Scientist: The target is a hydrolase from Pseudomonadota, possibly just one domain, and the binder is a 73-residue minibinder.

Target: MTDPRRLLVIEEARGWLGTPYHHMGRVKGAGTDCLMMLAEIYEAADVVPEIEVPFYSPDWHLHRDAERYLEGMMQYACEIEGPPQPGDIALFKFGRCFAHGAIVIEWPRVIHAWYNAGVLYADATQPQLTGRPVRFFDPFV

Starting binder: HITREDIKRALKSPPAVDRLSREVVRKYAGPYERQVERELRRLKRRLKRGTMSDEEFTLEIENLISVLKKAQQ

A model of the two together, with the target as the first chain:
């Protein structure tokens, strides 16, 4: 870990564990989705500024709105090709779009908000995530 | 309970938005008061900057209330 904020991101992410899943929720403990959780965590760690996210429908991942998410993320983070470091973002393809984000704890272990499960640890080699195309982003640049 | 009509009425003036915000905290925040207050301040800033429409503000408030109501279940 070269940036001390990587530890802050991981500590903040751990504080979100157990937050229920709720579309566009951004209230730790009360409700979040995968996009809003990332926005809140990296803002809290002073890695990104307050990000204004337009309203999006619950089925956003099924149409081109998911490309807006990726494009927005690239404004604040650089895509990397090598192994991700703790605090990096893993973005998984679900259906046609890269639409599911997770915070790397120690790859392949991540924290993410999962539909009907809330915020929890997950392992990218397990069935829900394994075999999906994944892209990694470094937001500490 | 806060309705869509209440929210639209509040948008007619900044003092009414402030009153709405306090009512959201009082009625729905529960143990999440600090986080809810921060989110409401963020929404008010966007509204003041003109980077959020009245319609978007209404949806954001309704969603925040929905999150908080469900968390109490």
């Amino acid at each position: 870990m070269t940036d001390p904020r990587r530890l802050l991101v991981i500590e903040e992410a751990r504080g979100w564990l157990g937050t229920p899943y709720h579309h566009m929720g951004r209230v730790k403990g009360a409700g979040t989705d995968c996009l809003m959780m990332l926005a809140e965590i990296y803002e809290a760690a002073d890695v990104v500024p307050e990000i204004e996210v337009p309203f999006y429908s619950p089925d956003w991942h099924l149409h081109r709105d998911a490309e807006r998410y990726l494009e927005g993320m690239m404004q604040y983070a650089c895509e990397i090709e090598g192994p991700p470091q703790p605090g990096d973002i893993a973005l998984f393809k679900f259906g046609r779009c890269f639409a599911h984000g997770a915070i790397v704890i120690e790859w392949p272990r991540v924290i993410h908000a999962w539909y009907n499960a809330g915020v929890l640890y997950a392992d990218a080699t397990q069935p829900q995530l394994t075999g999906r195309p994944v892209r990694f982003f470094d937001p500490f640049v | 309970h806060i309705t869509r009509e209440d929210i639209k009425r509040a948008l007619k003036s900044p003092p009414a938005v402030d009153r709405l915000s306090r009512e959201v905290v009082r009625k729905y925040a529960g143990p999440y008061e600090r986080q809810v207050e921060r989110e409401l301040r963020r929404l008010k800033r966007r509204l003041k900057r003109g980077t959020m429409s009245d319609e978007e503000f209404t949806l954001e408030i309704e969603n925040l209330i929905s999150v908080l109501k469900k968390a109490q279940q």

What is the site like?

Colleague: Mostly loops. One target stretch runs from His22 to Gly31, another from Glu50 to Phe55, and Glu40 and Glu43 are helical. Every structure and binding verdict here comes from computation rather than experiment. Each round alters the incumbent, the best binder so far, and its swaps carry forward only if it comes out ahead.

Scientist: Binder Arg46 lies against target Glu52, near the like charge of target Arg26, and binder Ser66 hydrogen-bonds to target His22. Do Arg46 to Met and Ser66 to Glu tend to improve or spoil binding?

Colleague: They tend to spoil predicted binding. Met46 still touches target Glu52, but Glu66 meets target His22 without the hydrogen bond, which may be the cost.

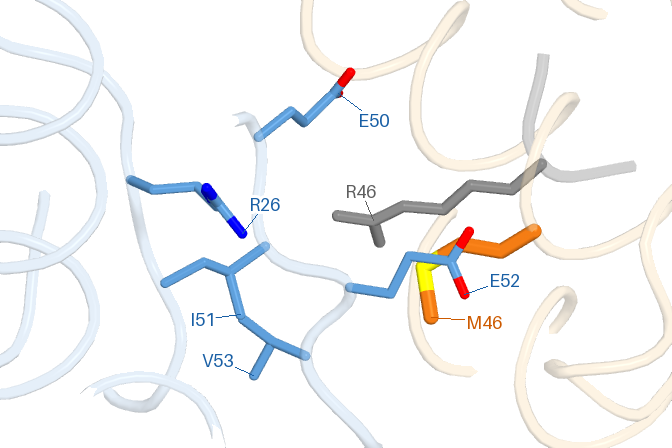
Arg46 to Met near target Arg26 and Glu52, with the old side chain gray, the new one orange and target residues blue. Dashes in these pictures mark polar contacts in a single prediction; the text counts only contacts that most of the models share.

Scientist: Binder Gln35 rests on target Val27, and binder Leu59 on target Phe55. Should Gln35 to Ile, Arg46 to Ile and Leu59 to Val be considered a gain of binding?

Colleague: No, a large predicted loss, with no reliable pose. All three newcomers branch near the backbone, which may suit these helices poorly.

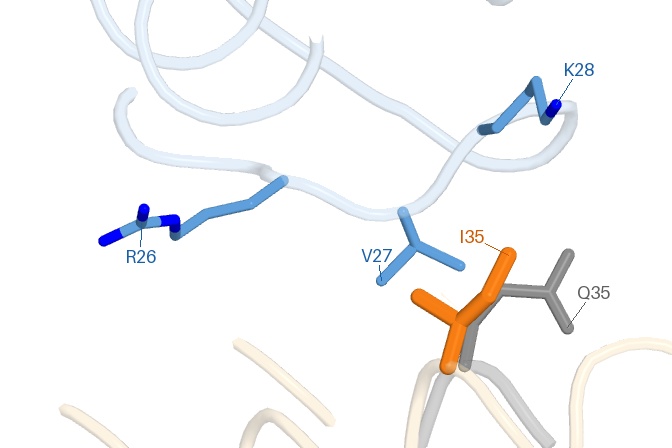
Gln35 to Ile beside target Arg26, Val27 and Lys28.

Scientist: Binder Lys27 has no lasting contact, and binder Thr51 hydrogen-bonds to target Glu52. Would you expect Lys27 to Arg, Arg46 to Met and Thr51 to Lys to destabilise the complex?

Colleague: Yes, it is likely destabilised. Lys51 gains a salt bridge to target Glu52, but binder Arg42 loses its bridges to target Glu40 and Glu43, perhaps a poor trade.

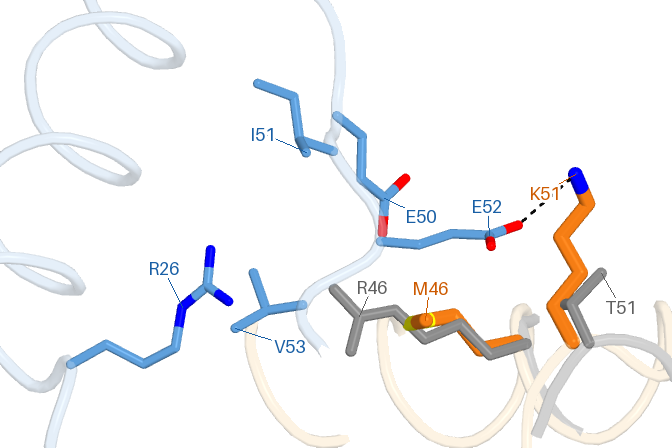
Arg46 to Met and Thr51 to Lys around target Glu52.

Scientist: Binder Glu39 pairs with target Arg26, binder Arg49 pairs with target Glu52, and binder Leu64 grazes target Val27. Do Glu39 to Val, Arg49 to Glu and Leu64 to Ala give better affinity than the incumbent has?

Colleague: No, far poorer predicted affinity. Both salt bridges vanish and Ala64 loses touch. Glu49 also brings negative charge toward an acidic loop, probably unhelpfully.

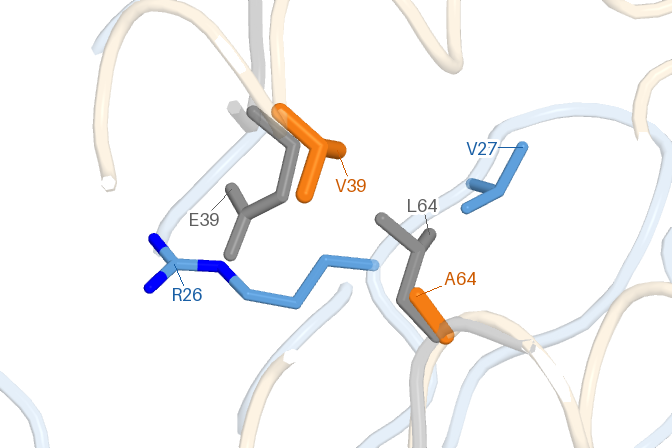
Glu39 to Val and Leu64 to Ala near target Arg26 and Val27.

Scientist: Binder Glu60 only brushes target Met24 and Val53. Does Glu60 to Met, together with Arg46 to Met, improve or spoil binding?

Colleague: It greatly improves predicted binding, making this the incumbent. Met60 settles against target Met24 and Phe55, while Met46 stays on target Glu52. Since Met46 also appears in two losing rounds, the likelier cause is a greasy side chain replacing an acid at a hydrophobic patch, though that swap is never tested alone.

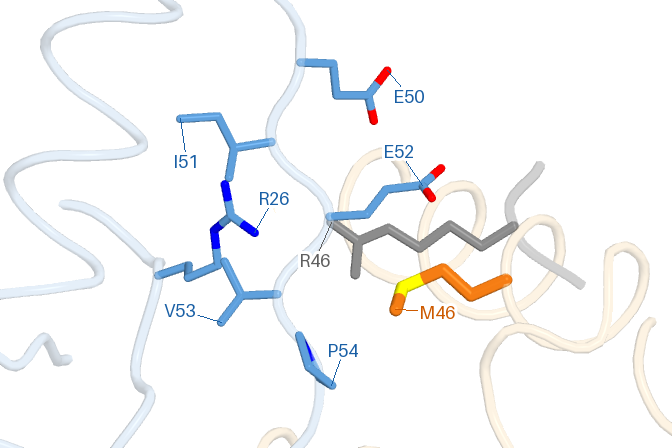
Arg46 to Met near target Glu50, Glu52 and Val53.

Scientist: Binder Glu39 now just grazes target Arg26, and binder Val67 nestles against target His22, Val27 and Ala30. Are Glu39 to Asp and Val67 to Asn a gain?

Colleague: No, predicted binding falls sharply. Asn67 hydrogen-bonds to the backbone of target His23 but leaves target Val27 and Ala30, and binder Ser66 loses its hydrogen bond. An amide may fit that largely nonpolar spot badly.

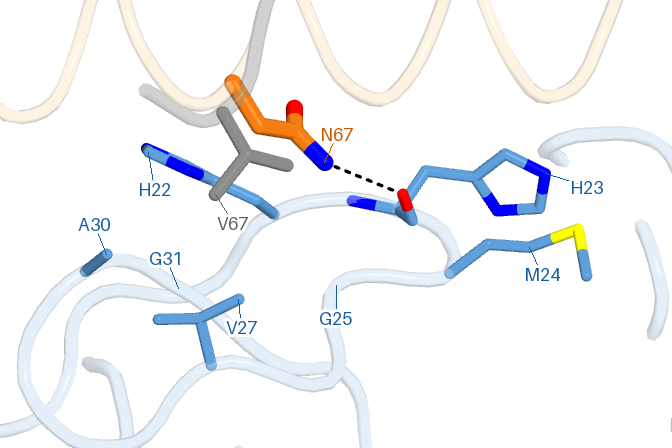
Val67 to Asn among target His22, His23, Val27 and Ala30.

Scientist: Binder Tyr32 covers target Val27, Gly29 and Ala30. Binder Gln35 touches target Val27 and bonds to the target's Lys28 backbone, and binder Met46 touches target Glu52. Would Tyr32 to Phe, Gln35 to Glu and Met46 to Arg destabilise the complex?

Colleague: No, stability likely stays the same. Phe32 covers the same residues, suggesting the hydroxyl is dispensable. Glu35 loses its backbone bond, while Arg46 gains one to target Val53, so these may cancel.

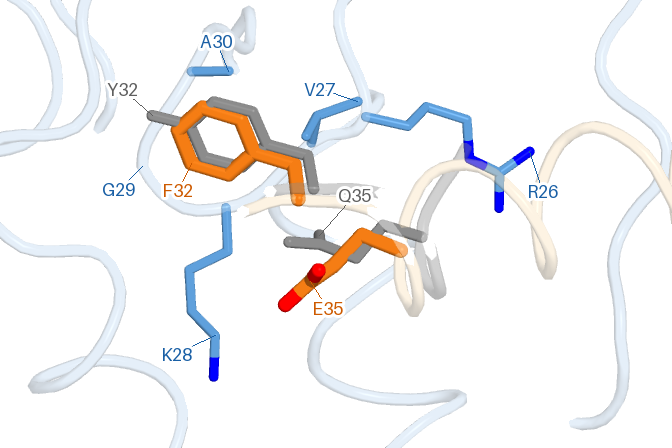
Tyr32 to Phe and Gln35 to Glu along target Val27 to Ala30.

Scientist: Do Tyr32 to Met and Met60 to Glu, replacing the ring on target Val27 and the side chain on target Met24 and Phe55, give better affinity?

Colleague: No, far poorer predicted affinity, and no trustworthy pose. Two hydrophobic contacts are probably weakened at once.

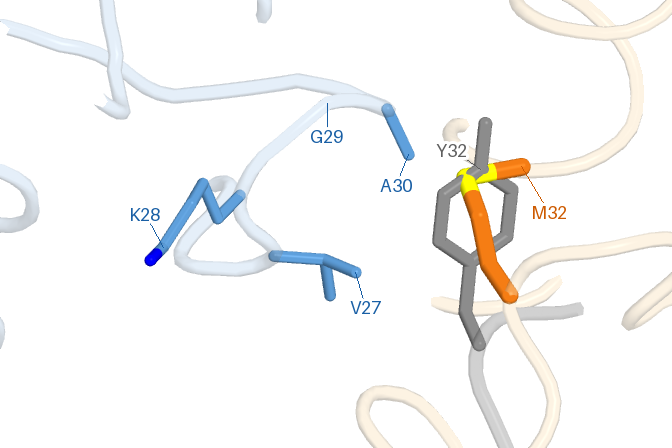
Tyr32 to Met beside target Val27, Gly29 and Ala30.

Scientist: Binder Arg38, Arg42 and Arg45 between them bridge to target Glu40, Glu43, Glu50 and Glu52. Do Arg38 to Tyr, Arg42 to Tyr and Arg45 to Met help or hurt?

Colleague: They hurt predicted binding badly, leaving the placement uncertain. Presumably neutral side chains cannot replace that much charge pairing.

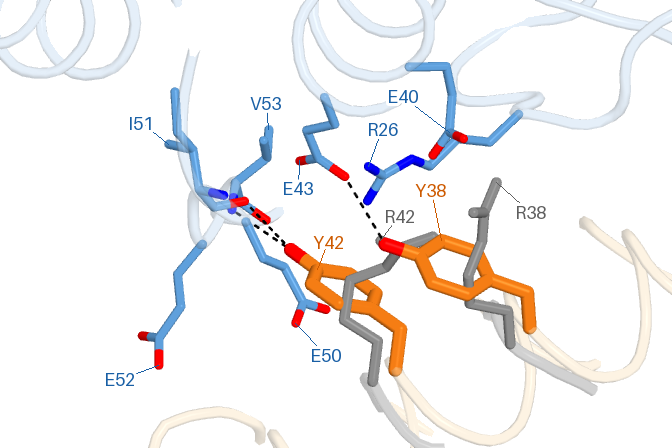
Arg42 to Tyr and Arg38 to Tyr near target Glu40, Glu43 and Glu50.

Scientist: With binder Met60 on target Met24 and Phe55, and binder Ser66 bonded to target His22, do Met60 to Arg and Ser66 to Asp count as a gain?

Colleague: No, predicted binding is neutral, so the incumbent stays. Arg60 still lies on target Met24 and bonds to the target's Val53 backbone, while Asp66 keeps the histidine bond. Arginine's long stem may partly stand in for methionine.

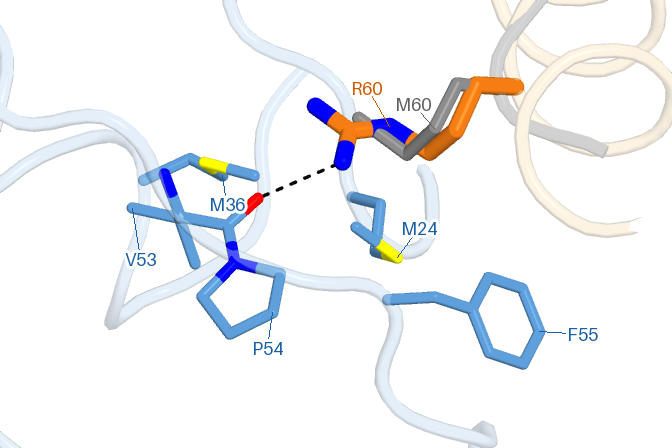
Met60 to Arg near target Met24, Val53 and Phe55.

Scientist: Binder Tyr32 and Val67 both touch target Val27 and Ala30. Would Tyr32 to Leu and Val67 to Gln destabilise the complex?

Colleague: Yes, severely, by prediction. Leu32 hardly reaches the loop, Gln67 leaves target Val27, and binder Gln35 loses its contacts. The whole grip on that loop seems to loosen.

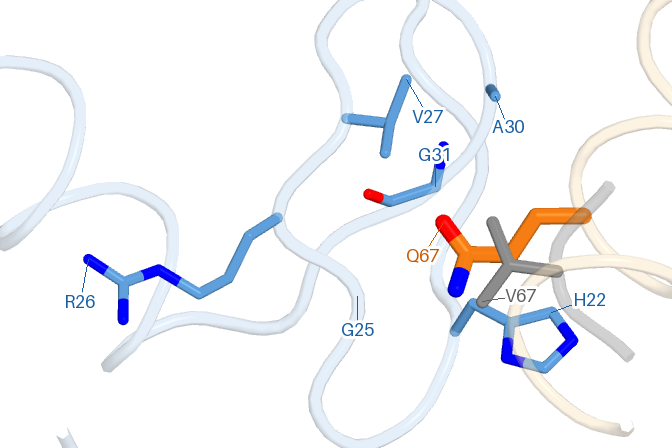
Val67 to Gln near target His22, Ala30 and Gly31.

Scientist: Binder Leu59 touches target Phe55, binder Asn63 bonds to the target's His23 backbone, and binder Val67 sits by target Ala30. Do Leu59 to Glu, Asn63 to Asp and Val67 to Glu raise affinity?

Colleague: No, predicted affinity is far poorer, without a dependable pose. Burying three acids against a target already rich in glutamates is probably costly.

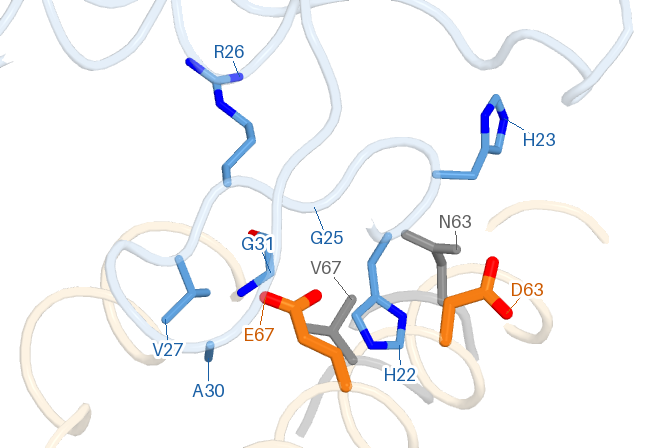
Val67 to Glu and Asn63 to Asp near target His22, His23 and Val27.

Scientist: Binder Gln35 holds target Val27 and Lys28, and binder Arg42 bridges target Glu40, Glu43 and Glu50. Do Gln35 to Ala and Arg42 to Glu improve or spoil binding?

Colleague: They badly spoil predicted binding, and no clear pose emerges. Glu42 would face three like charges, and Ala35 likely falls short of the loop.

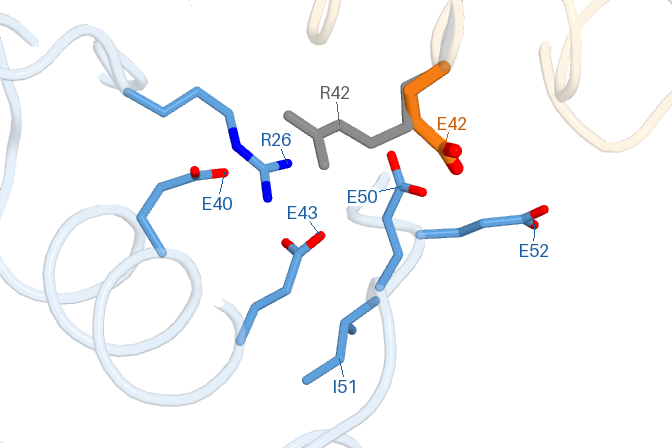
Arg42 to Glu near target Glu40, Glu43 and Glu50.

Scientist: Take Arg42 to Lys at those acids, Met46 to Tyr at target Glu52, and Val67 to Thr at target His22, Val27 and Ala30. Is that a gain?

Colleague: No, predicted binding is neutral. Lys42 still bridges target Glu40 and Glu43, Tyr46 hydrogen-bonds to target Glu50, and Thr67 to target His22. Keeping the charge at 42 and valine's shape at 67 may be enough.

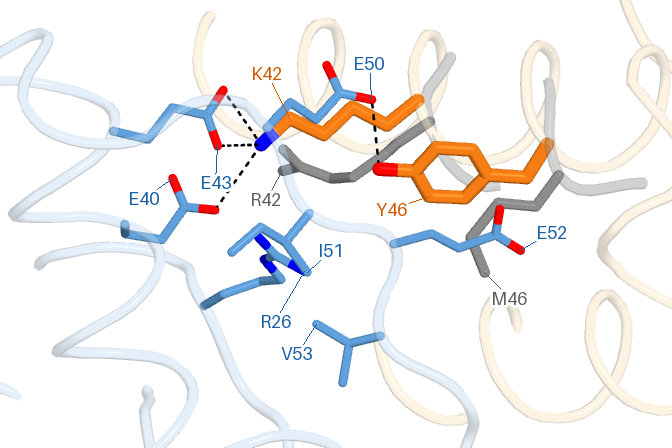
Arg42 to Lys and Met46 to Tyr near target Glu40, Glu43, Glu50 and Glu52.

Scientist: Binder Glu56 skims target Pro54 and Phe55. Would Glu56 to Leu, with Tyr32 to Phe at target Val27 and Met46 to Asn at target Glu52, destabilise the complex?

Colleague: Yes, it is likely much less stable. Phe32 keeps its contacts and is tolerated earlier, so suspicion falls on the others. Asn46 trades target Glu52 for a bond to target Glu50, and Leu56 takes up target Phe55 while binder Met60 loses it.

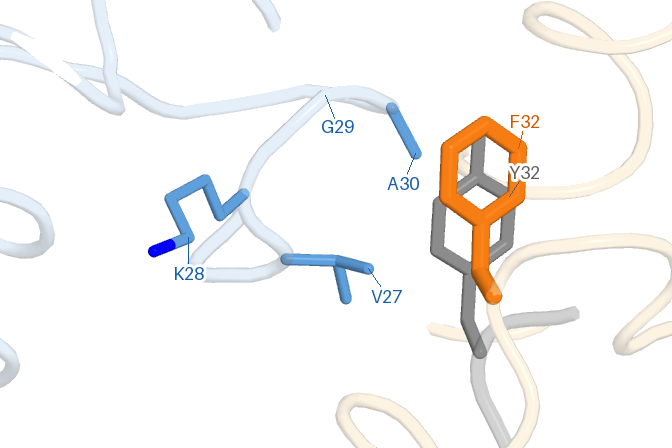
Tyr32 to Phe beside target Val27, Gly29 and Ala30.

Scientist: At those same positions by target Val27 and Phe55, do Tyr32 to Arg and Glu56 to Arg give better affinity?

Colleague: No, far poorer predicted affinity. Arg32 misses target Gly29. Arg56 lies on target Phe55 while binder Leu59 and Met60 both lose it, perhaps crowded out.

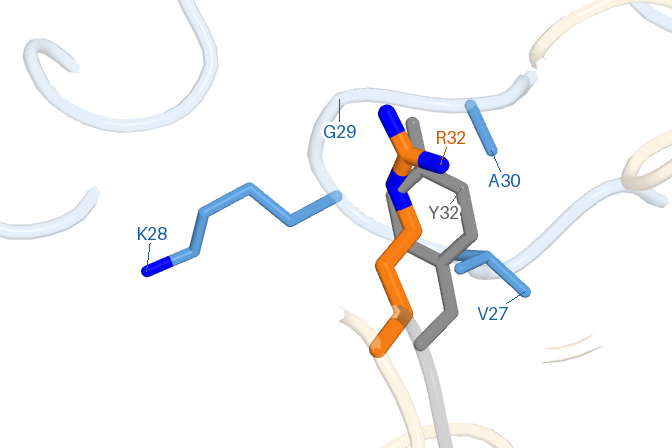
Tyr32 to Arg beside target Val27, Gly29 and Ala30.

Scientist: Binder Arg19 and Met52 make no lasting target contact, and binder Met46 rests on target Glu52. Do Arg19 to Ala, Met46 to Arg and Met52 to Ile improve or spoil binding?

Colleague: They improve predicted binding, giving a new incumbent. Arg46 bridges to target Glu52 and bonds to the target's Val53 backbone. Binder Arg49 adds a bridge to target Glu50, and binder Glu56 bonds to the target's Phe55 backbone. Arginine plausibly suits this acidic loop, but it also appears in a neutral round. Ala19 and Ile52 stay off the target, so contacts don't explain any part they play.

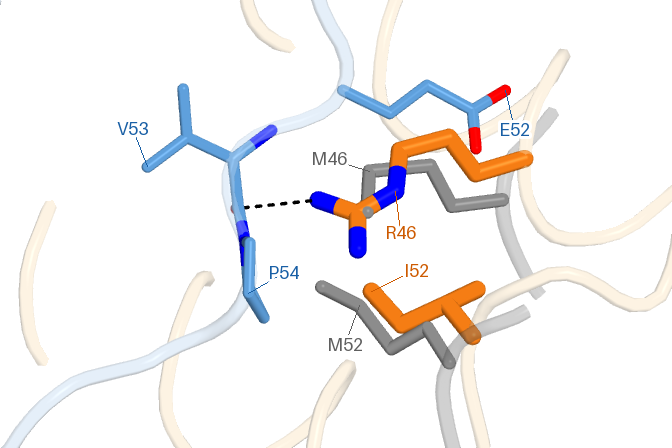
Met46 to Arg and Met52 to Ile near target Glu52, Val53 and Pro54.

Scientist: Binder Arg42 bridges target Glu40 and Glu43, binder Arg49 bridges target Glu50 and Glu52, and binder Ala71 touches target Ala30. Are Arg42 to Asn, Arg49 to His and Ala71 to Leu a gain?

Colleague: No, a large predicted loss, with the pose unresolved. Losing two positive charges probably matters, and leucine may be too bulky at 71.

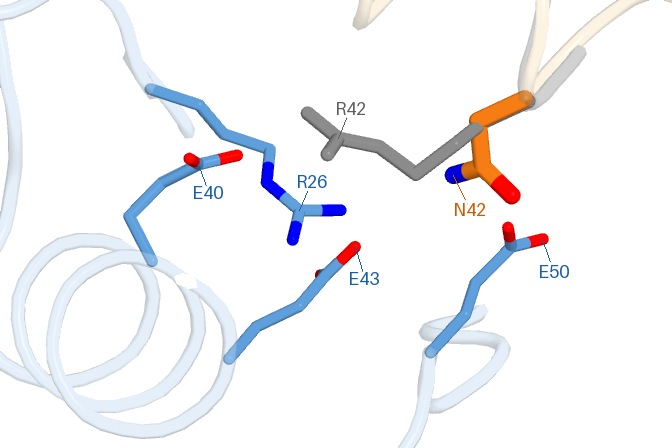
Arg42 to Asn, laid onto the earlier design's pose, near target Glu40, Glu43 and Glu50.

Scientist: Binder Glu39 pairs with target Arg26, binder Arg46 with target Glu52, and binder Glu56 bonds to target Phe55. Would Glu39 to Gly, Arg46 to Gln and Glu56 to Lys destabilise the complex?

Colleague: Yes, greatly, by prediction. Gly39 loses contact, Gln46 only bonds to target Glu50, and Lys56 leaves target Phe55. The lost salt bridges are likely culprits, and glycine may also weaken the helix.

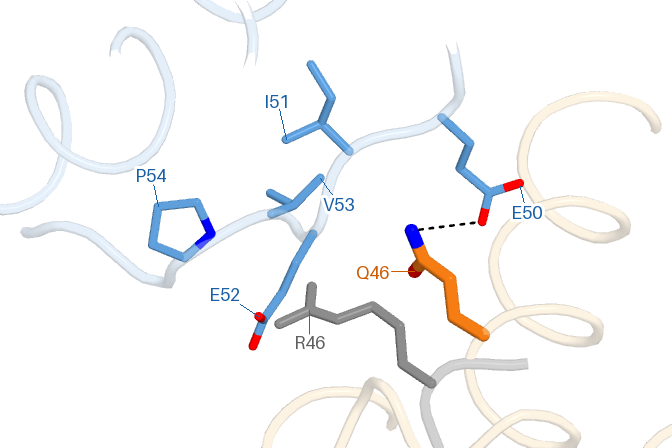
Arg46 to Gln near target Glu50, Glu52 and Val53.

Scientist: Which design is best overall?

Colleague: The incumbent carrying Arg19 to Ala, Met52 to Ile and Glu60 to Met, with Arg46 restored. It is predicted to bind far better than the start, through a confidently modelled interface.

Final binder: HITREDIKRALKSPPAVDALSREVVRKYAGPYERQVERELRRLKRRLKRGTISDEEFTLMIENLISVLKKAQQ

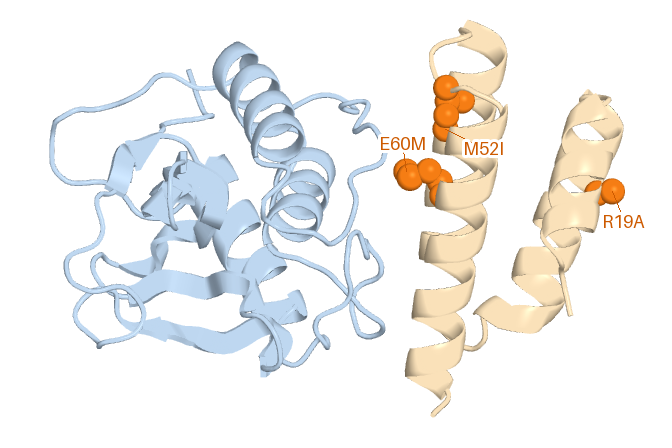
The final complex, target pale blue and binder pale orange, with side chains that differ from the start as orange spheres.

Scientist: So what does this target want from a binder?

Colleague: The predictions favor positive charges at binder positions 38, 42, 45, 46 and 49, facing the target's glutamates, with binder Glu39 opposite target Arg26. Lysine can serve at 42, and methionine or tyrosine at 46. They favor binder Leu59 and Met60 on target Phe55, though arginine is tolerated at 60, with binder Glu56 kept alongside. The target's loop from His22 to Gly31 suits an aromatic ring at binder position 32, valine or threonine at 67, and hydrogen-bonding side chains at 63 and 66.

The warnings come from combined swaps, so blame is uncertain. Still, the predictions argue against stripping or reversing the positive charges, losing the ring at 32, putting acids at 59 or 60, or placing an amide or acid at 67.